Researcher: A loop tyrosine, flanked by leucine-bearing strands, marks this site on mouse TRAF-interacting protein with FHA domain-containing protein B. The binder is a nanobody, numbered sequentially rather than by an antibody scheme.

The target sequence is MERPLTVLQVSLYHPTQGPVAFAHVPQQLQHDASRLLVGRGQNTHLQLQLPQLSRYHLSLEPYLEKGSSLLAFCLKVLTRKSCVWVNGLPLRYLEQVPLGTINRISFSGIQMLVRKEGGASLETFVCYFHLSPSPLIYRPKAQETDE

The starting nanobody is EVQLVESGGGLVQPGGSLRLSCAASGFTFENEDMSWVRQAPGKGLEWIGVIDLESETLYNPSLKSLVTISRDNSKNTLYLQMNSLRAEDTATYYCARNLMFFLGIEPGTLGIWGQGTTVTVSS

Structure prediction before any mutation:
């Protein structure tokens, strides 16, 4: 038996425009171990329908860390128009950061939570997409009271 | 089956110009960001620049006045135009796919890259 696929569990939220923004988001997507393009464009793998998004806004990029038997991922910013926030870090055009097990990503009003689950396949991965009715990223109450 | 083959290197006089090519095969070229890097004799890798899938560029600030990166997606070919060459530009030049970097100055984990083409700037 071949080893199970690497899984990305991807939750998406937008406070007001989710039904339009996520209209083309599939329930799942199996992808080879190449970059997964995200944006407004028709040629992206995760197409999000918000006008302020670039056609190619960001990518999830699989790679192999040396000494690892598991697929790793980084997020790379492709838009020139705005920052993409990853775990509190603002990234600009062509900047990239390795992703951990749980990643809180925000851009253009979209919140995206990416959870990497174990699997041993190095040739493909599968994304499961979940549309959240509630925020995925929140500011702790301490930030509201910091004085 | 991924292949990147650089060409166009050779001997050039100081102040001269040279255009390098990188022929790509085995992947969907138009969907990738492509980079040029170089290595002078006895030195480490130096990142030159990147061109994204929409042909927008970002350059190493120390080199940006000397170089221009372009691509022709119909020919699966990446180009590096170099002008006003100096002796310190003598190096082996490589093209690369999936080169990871932060802020575009240092290569991170190297992706797939070619064998290189050598440029010698000498009288």
């Amino acid at each position: 038996m071949e080893r199970p696929l690497t899984v990305l569990q991807v939750s998406l939220y937008h406070p007001t425009q989710g039904p339009v923004a996520f209209a083309h988001v599939p329930q799942q997507l199996q992808h080879d171990a190449s970059r997964l393009l995200v944006g407004r464009g028709q040629n992206t793998h995760l197409q999000l329908q918000l006008p302020q998004l670039s056609r190619y806004h960001l990518s999830l990029e699989p790679y192999l860390e040396k000494g690892s038997s598991l697929l790793a991922f980084c997020l790379k910013v492709l838009t020139r128009k705005s920052c993409v926030w990853v775990n509190g870090l603002p990234l600009r055009y062509l900047e990239q950061v390795p992703l951990g097990t749980i990643n809180r990503i925000s851009f253009s009003g979209i919140q995206m939570l990416v959870r990497k689950e174990g699997g041993a396949s190095l040739e493909t991965f599968v994304c499961y997409f979940h549309l959240s009715p509630s925020p995925l990223i929140y500011r702790p109450k301490a930030q509201e009271t910091d004085e | 089956e991924v292949q990147l083959v650089e060409s166009g290197g050779g001997l050039v006089q100081p102040g001269g110009s040279l255009r390098l090519s990188c022929a790509a095969s085995g992947f969907t070229f138009e969907n990738e960001d492509m980079s040029w890097v170089r290595q002078a004799p006895g030195k480490g890798l130096e990142w030159i620049g990147v061109i994204d899938l929409e042909s927008e560029t970002l350059y190493n600030p120390s080199l940006k006045s000397l170089v221009t990166i372009s691509r022709d997606n119909s020919k699966n070919t990446l180009y590096l135009q170099m002008n006003s060459l100096r002796a310190e530009d003598t190096a082996t030049y490589y093209c690369a796919r999936n080169l990871m970097f932060f802020l575009g100055i240092e290569p991170g984990t190297l992706g797939i890259w070619g064998q290189g083409t050598t440029v010698t700037v000498s009288s």

Where do the two meet?

Modeller: All structures and binding effects here are computed, and none is measured in a laboratory. The binder's CDR1 places D33 in salt bridges with target R35 and K76. In CDR2, D52 hydrogen-bonds to that target tyrosine, Y93, while L53 and E54 rest against target Y56. CDR3 lies along the target strand carrying L94, E95 and Q96. Each design is compared with the reference, the best one so far.

Researcher: Is binding increased, decreased or unchanged by E56->R in CDR2?

Modeller: Increased, in the prediction, so this design becomes the reference. The glutamate forms a salt bridge with target R80. The arginine still lies against R80, but puts like charges together, as binder E32 now does with target E61. These contacts do not explain the gain.

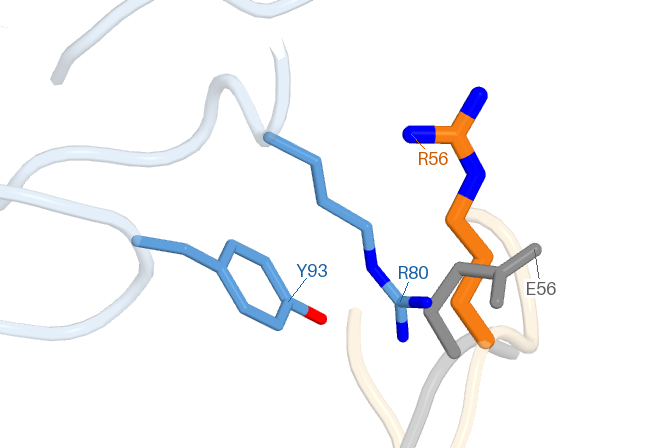
The E56->R swap is shown beside target R80 and Y93, with the old side chain gray, the new one orange and target residues blue. Dashes in these pictures mark polar contacts in a single prediction; the text follows the consensus of the predictions, so the two can differ.

Researcher: How does L103->R/T109->D in CDR3 fare against the reference?

Modeller: It is predicted to fare slightly better, and both swaps are kept. Position 103 trades leucine's packing against target L91, E95 and Q96 for a hydrogen bond to the backbone of target P90. Position 109 goes from grazing target Y63 to having no lasting contact. Binder V50 also gains contact with target L94, and binder F102 with target Q96 and V97. Neither swap can be credited separately.

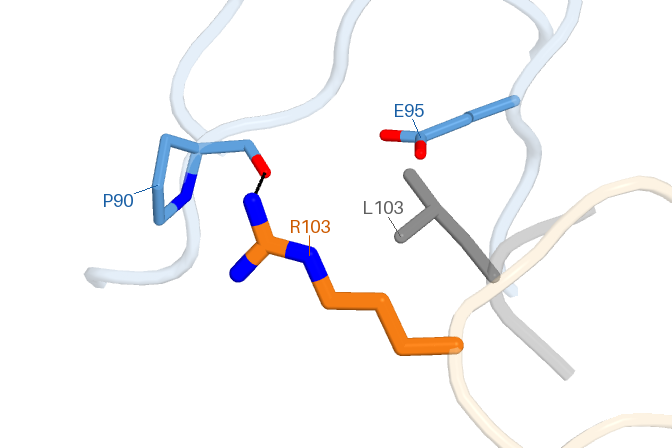
The L103->R swap is shown near target P90 and E95, with the old binder laid onto the new pose.

Researcher: Can F101->I/F102->L/R103->L out-bind the reference?

Modeller: No, the prediction is a tie, and the reference stays. Position 101 loses its faint contact with the target strand. Position 102 moves from target Q96 and V97 to L94 and E95, while 103 exchanges its bond to target P90 for packing against Q96. Binder I105 reaches target P98, but binder V50 leaves target L94. The packing seems to be redistributed without net benefit.

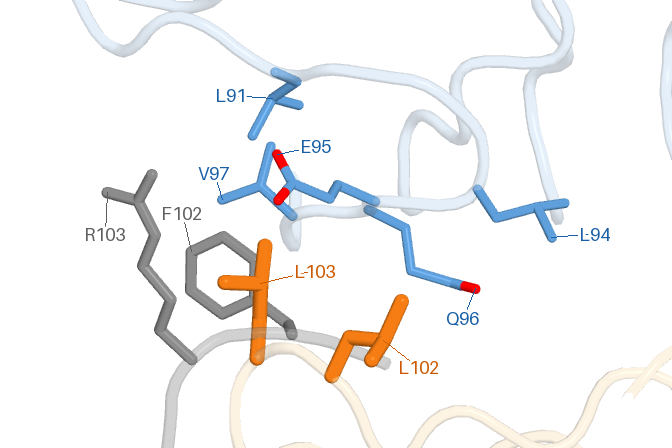
The R103->L/F102->L swaps are shown with target L91 and L94 through V97, with the old binder laid onto the new pose.

Researcher: Would N31->L/F102->N/I105->G disrupt binding?

Modeller: No, it slightly enhances predicted binding, and all three swaps carry forward. In CDR1, position 31 keeps its backbone hydrogen bond to target R35. In CDR3, N102 only brushes target E95 and Q96, where phenylalanine lies against Q96 and V97, and position 105 has no stable contact either way. Binder N98 gains a hydrogen bond to target E61, but the source of the small improvement is unclear.

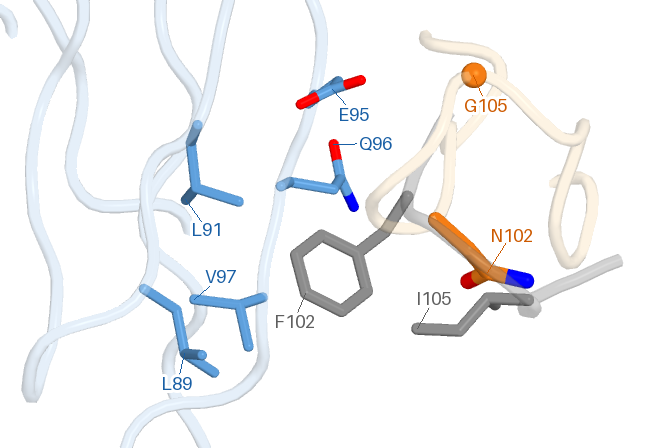
The F102->N/I105->G swaps are shown with target L89, L91, E95, Q96 and V97.

Researcher: How would you classify the effect of D52->Y/R56->D/R103->L on binding?

Modeller: As a predicted decrease, so the reference stands. Position 52 gives up its hydrogen bond to target Y93 and leans on L94 instead. Binder D56 bonds to Y93 and replaces the like-charge pairing at target R80 with a salt bridge. Position 103 leaves target L89, P90 and L91 for C74, Q96, V97 and P98. The pose shifts, and binder V50, L53 and T57 lose their respective contacts with target L94, L37 and R80. That disturbance of CDR2 may outweigh the better charge match.

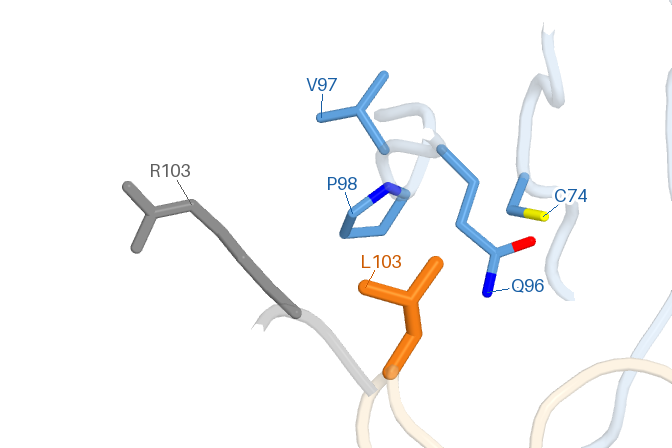
The R103->L swap is shown with target C74, Q96, V97 and P98, with the old binder laid onto the new pose.

Researcher: How does F101->I alone compare?

Modeller: About equally, as modelled, and it is not kept. Isoleucine preserves the packing against target L94, but the backbone pairing with target Q96 disappears. So do the hydrogen bonds from binder N98 to target E61 and binder R103 to target P90, at no evident cost.

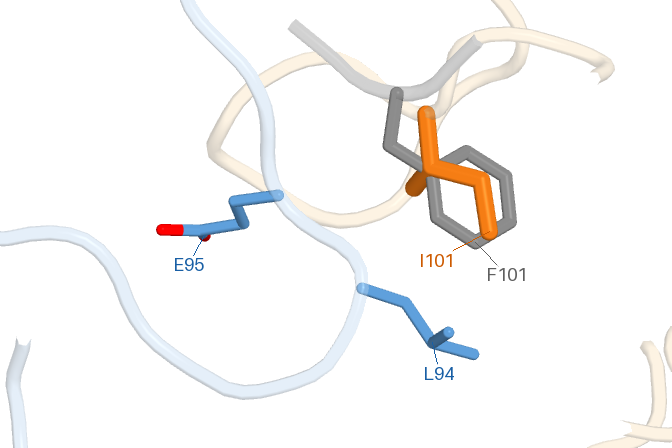
The F101->I swap is shown beside target L94 and E95.

Researcher: Can F101->R bind more tightly than the reference?

Modeller: No, it is expected to tie, so phenylalanine stays. Arginine has a backbone hydrogen bond to target Q96 but gives up the packing against L94. The same bonds from binder N98 and R103 vanish, and R103 moves its packing from target L91 to P90. In this loop, position 101 appears to tolerate quite different side chains.

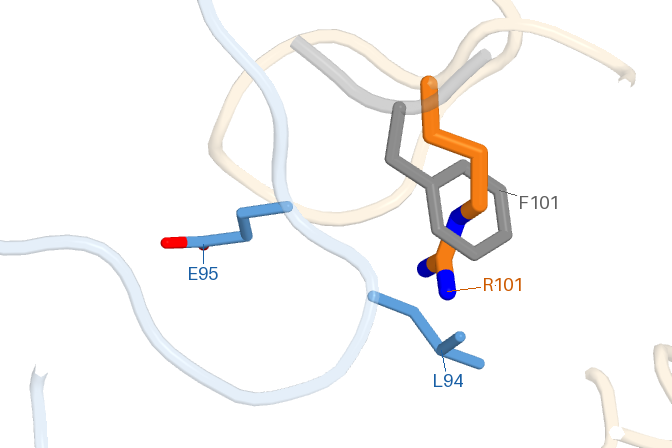
The F101->R swap is shown beside target L94 and E95.

Researcher: Would M100->G in CDR3 disrupt binding?

Modeller: No, it enhances computed binding and gives a new reference. Methionine rests against target Q96, whereas glycine only skims K76, L94 and Q96. However, the neighbouring binder F101 gains a backbone-to-backbone hydrogen bond with target L94, alongside its bond with Q96. Losing the bulk, or gaining glycine's backbone freedom, plausibly lets CDR3 pair more closely with the target strand.

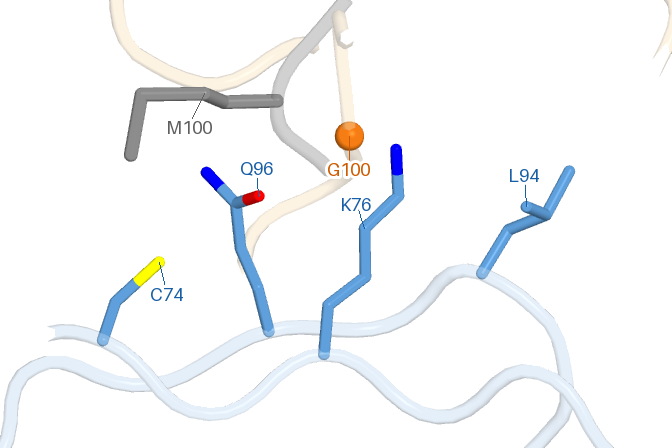
The M100->G swap is shown with target C74, K76, L94 and Q96.

Researcher: Does F101->L leave binding increased, decreased or unchanged?

Modeller: Decreased, by prediction, and the reference holds. Leucine retains the backbone pairing with target L94 and Q96 and the packing against L94, and adds contact with E95. Binder R103 and G104 also engage target E95, and binder L58 reaches target L94. Nothing in these contacts accounts for the decline.

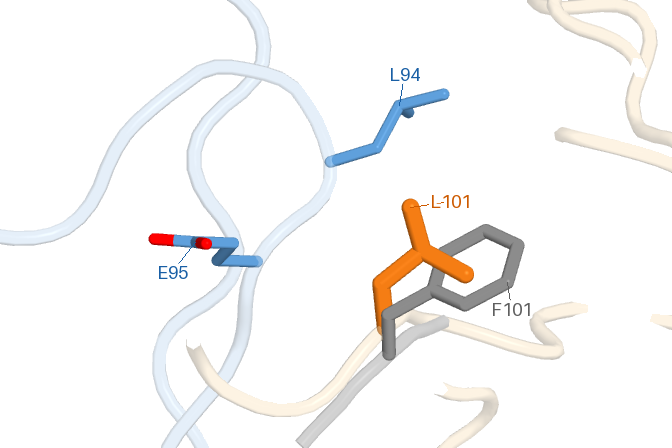
The F101->L swap is shown beside target L94 and E95.

Researcher: How does N98->F/F101->L/R103->P fare against the reference?

Modeller: It fares better in the prediction, and all three swaps are adopted. Binder N98 hardly reaches target R35, E61 and K76, but F98 lies against target L94 and makes a backbone hydrogen bond to K76. Binder L101 keeps the strand pairing and adds target E95. Binder P103 covers target L89 and L91, as arginine does, and also V97. Binder G104 and G105 gain backbone bonds to target E95 and binder L58 meets target L94, although binder E32 loses a salt bridge with target R35.

The nonpolar rings plausibly suit these leucines and valine. Since F101->L alone is unfavourable, the gain presumably depends on one or both of its companions.

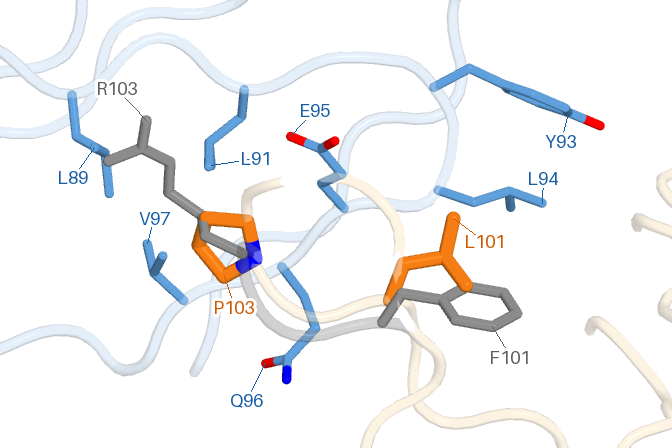
The R103->P/F101->L swaps are shown with target L89, L91 and Y93 through V97.

Researcher: Can L101->F/P103->L/D109->A out-bind this reference?

Modeller: No, it ties in predicted binding and is set aside. Phenylalanine at 101 reproduces leucine's contacts. Leucine at 103 holds target L89 and V97 but not L91, and 109 remains without a stable partner. Binder L31 gains target L37 and binder L58 gains target Y93, perhaps offsetting the contacts that binder V50, E54 and T57 lose with target L94, R55 and R80.

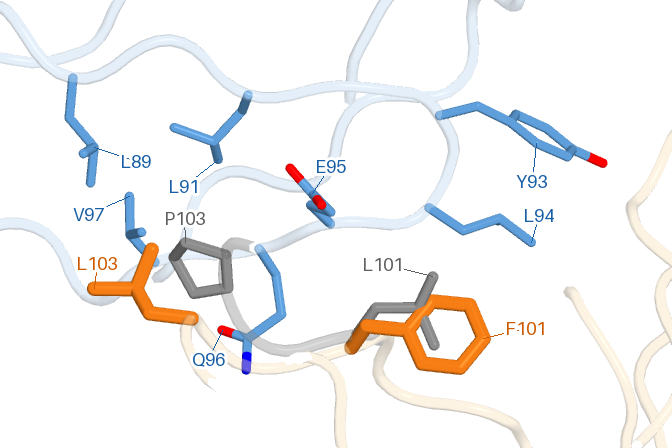
The L101->F/P103->L swaps are shown with target L89, L91 and Y93 through V97.

Researcher: Would E54->G in CDR2 disrupt binding?

Modeller: Yes, modelled binding weakens, so glutamate stays. It forms a salt bridge with target R55 and rests against Y56, and glycine does neither. Binder T57 also loses its backbone bond to target R80, while binder L53 picks up target L78. A long acidic side chain probably suits this spot because it offers both charge pairing and packing.

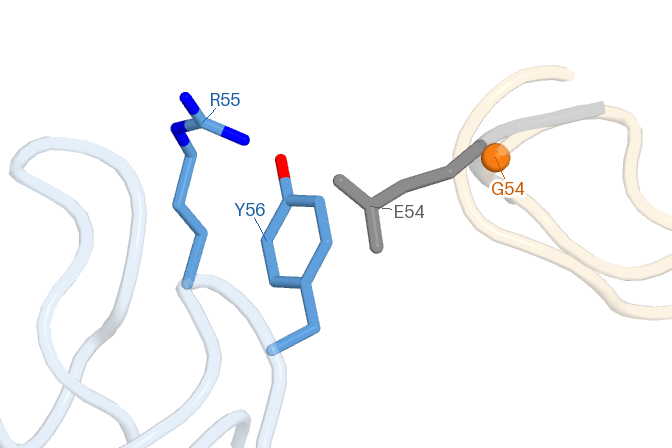
The E54->G swap is shown beside target R55 and Y56.

Researcher: How would you classify the effect of E54->K/P103->Y/G104->R?

Modeller: Predicted binding is greatly decreased, and none of it is kept. Lysine at 54 still touches target Y56 but cannot form the salt bridge with R55. Tyrosine at 103 leaves target L89, L91 and V97 and merely grazes Q96. Arginine at 104 loses the backbone bond to target E95. Binder V50, L53 and T57 lose contacts too, though binder E32 gains one with target R35. With several regions disturbed, no single swap can take the blame.

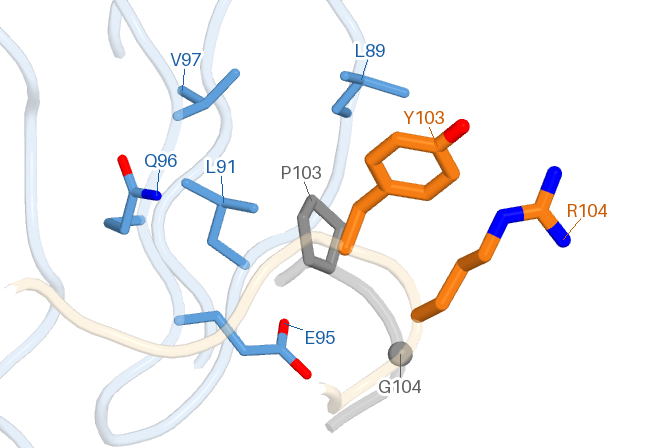
The P103->Y/G104->R swaps are shown with target L89, L91, E95, Q96 and V97.

Researcher: Briefly, how does D52->Y/N102->I fare?

Modeller: Far worse, by prediction, leaving the reference in place. There, binder D52 hydrogen-bonds to target Y93, and binder N102 lightly touches target E95 and Q96. The new design cannot be placed reliably on the target, so its contacts are unknown. Both designs containing D52->Y do worse, which suggests that a bulky ring fits poorly here, but neither isolates that swap.

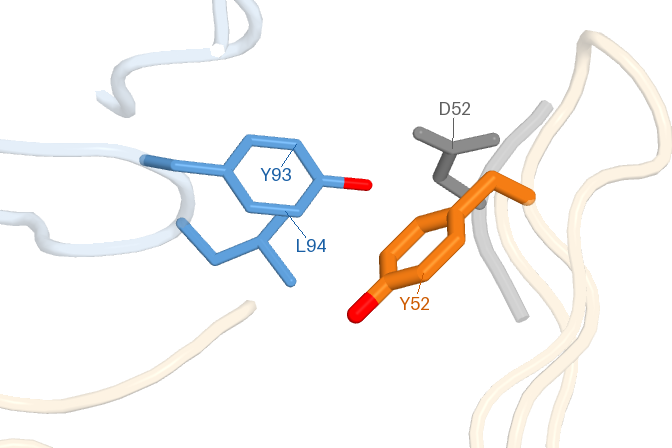
The D52->Y swap is shown beside target Y93 and L94.

Researcher: Can L101->P out-bind the reference?

Modeller: No, it is predicted to fall far short, and leucine stays. Proline keeps the backbone bond with target Q96 but loses the one with L94, along with the packing against L94 and E95. Binder L99 and G100 now bond to target Q96, binder P103 slips from target V97 to Q96, and binder G104 and T57 lose their bonds to target E95 and R80. Unlike the other residues tried at 101, proline has no backbone NH and locks the backbone into a ring, which probably distorts the strand pairing.

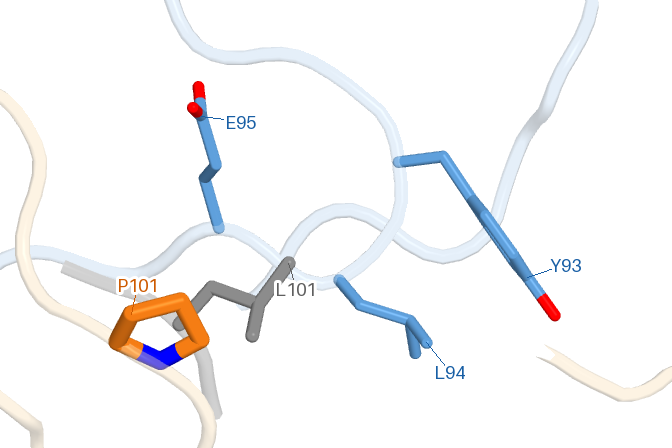
The L101->P swap is shown beside target Y93, L94 and E95.

Researcher: Which design comes out best overall?

Modeller: The one carrying N31->L/E56->R/N98->F/M100->G/F101->L/F102->N/L103->P/I105->G/T109->D relative to the start. It is predicted to bind far better than the starting nanobody, with a confidently modelled interface.

Its sequence is EVQLVESGGGLVQPGGSLRLSCAASGFTFELEDMSWVRQAPGKGLEWIGVIDLESRTLYNPSLKSLVTISRDNSKNTLYLQMNSLRAEDTATYYCARFLGLNPGGEPGDLGIWGQGTTVTVSS

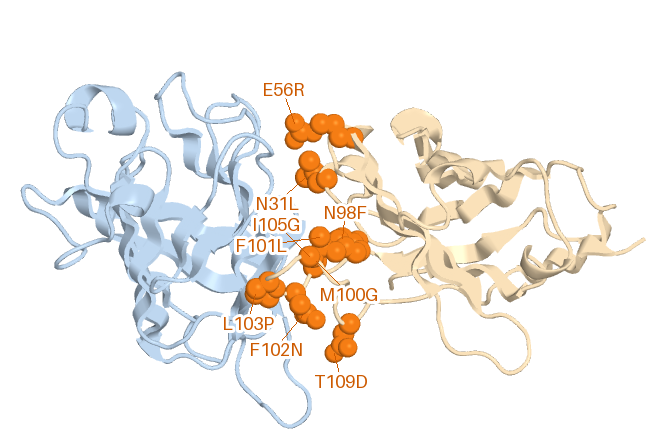
The whole final complex is shown with the target pale blue, the binder pale orange and the side chains that differ from the start as orange spheres.

Researcher: What does this target want from a binder?

Modeller: The predictions favor a CDR3 whose backbone pairs with target L94 and Q96. That means glycine rather than methionine at binder 100, and leucine or phenylalanine at 101, depending on the neighbours. Around that pairing, the best design offers nonpolar cover, with binder V50, L58 and F98 on target L94, and binder P103 on target L89, L91 and V97. Its glycines at 104 and 105 present their backbones to target E95.

For the polar part of the site, the favored designs keep acidic residues: binder E54 for target R55 and Y56, binder D52 for target Y93, and binder D33, which is never varied, for target R35 and K76. Binder L53 adds nonpolar contact with target L37 and Y56. Charge matching is an incomplete guide, since arginine is favored over glutamate at binder 56, even beside target R80.

The predictions argue most directly against proline at 101 and glycine at 54. Tyrosine at 52, and lysine at 54 together with tyrosine at 103 and arginine at 104, also look best avoided, though that evidence comes only from combined swaps.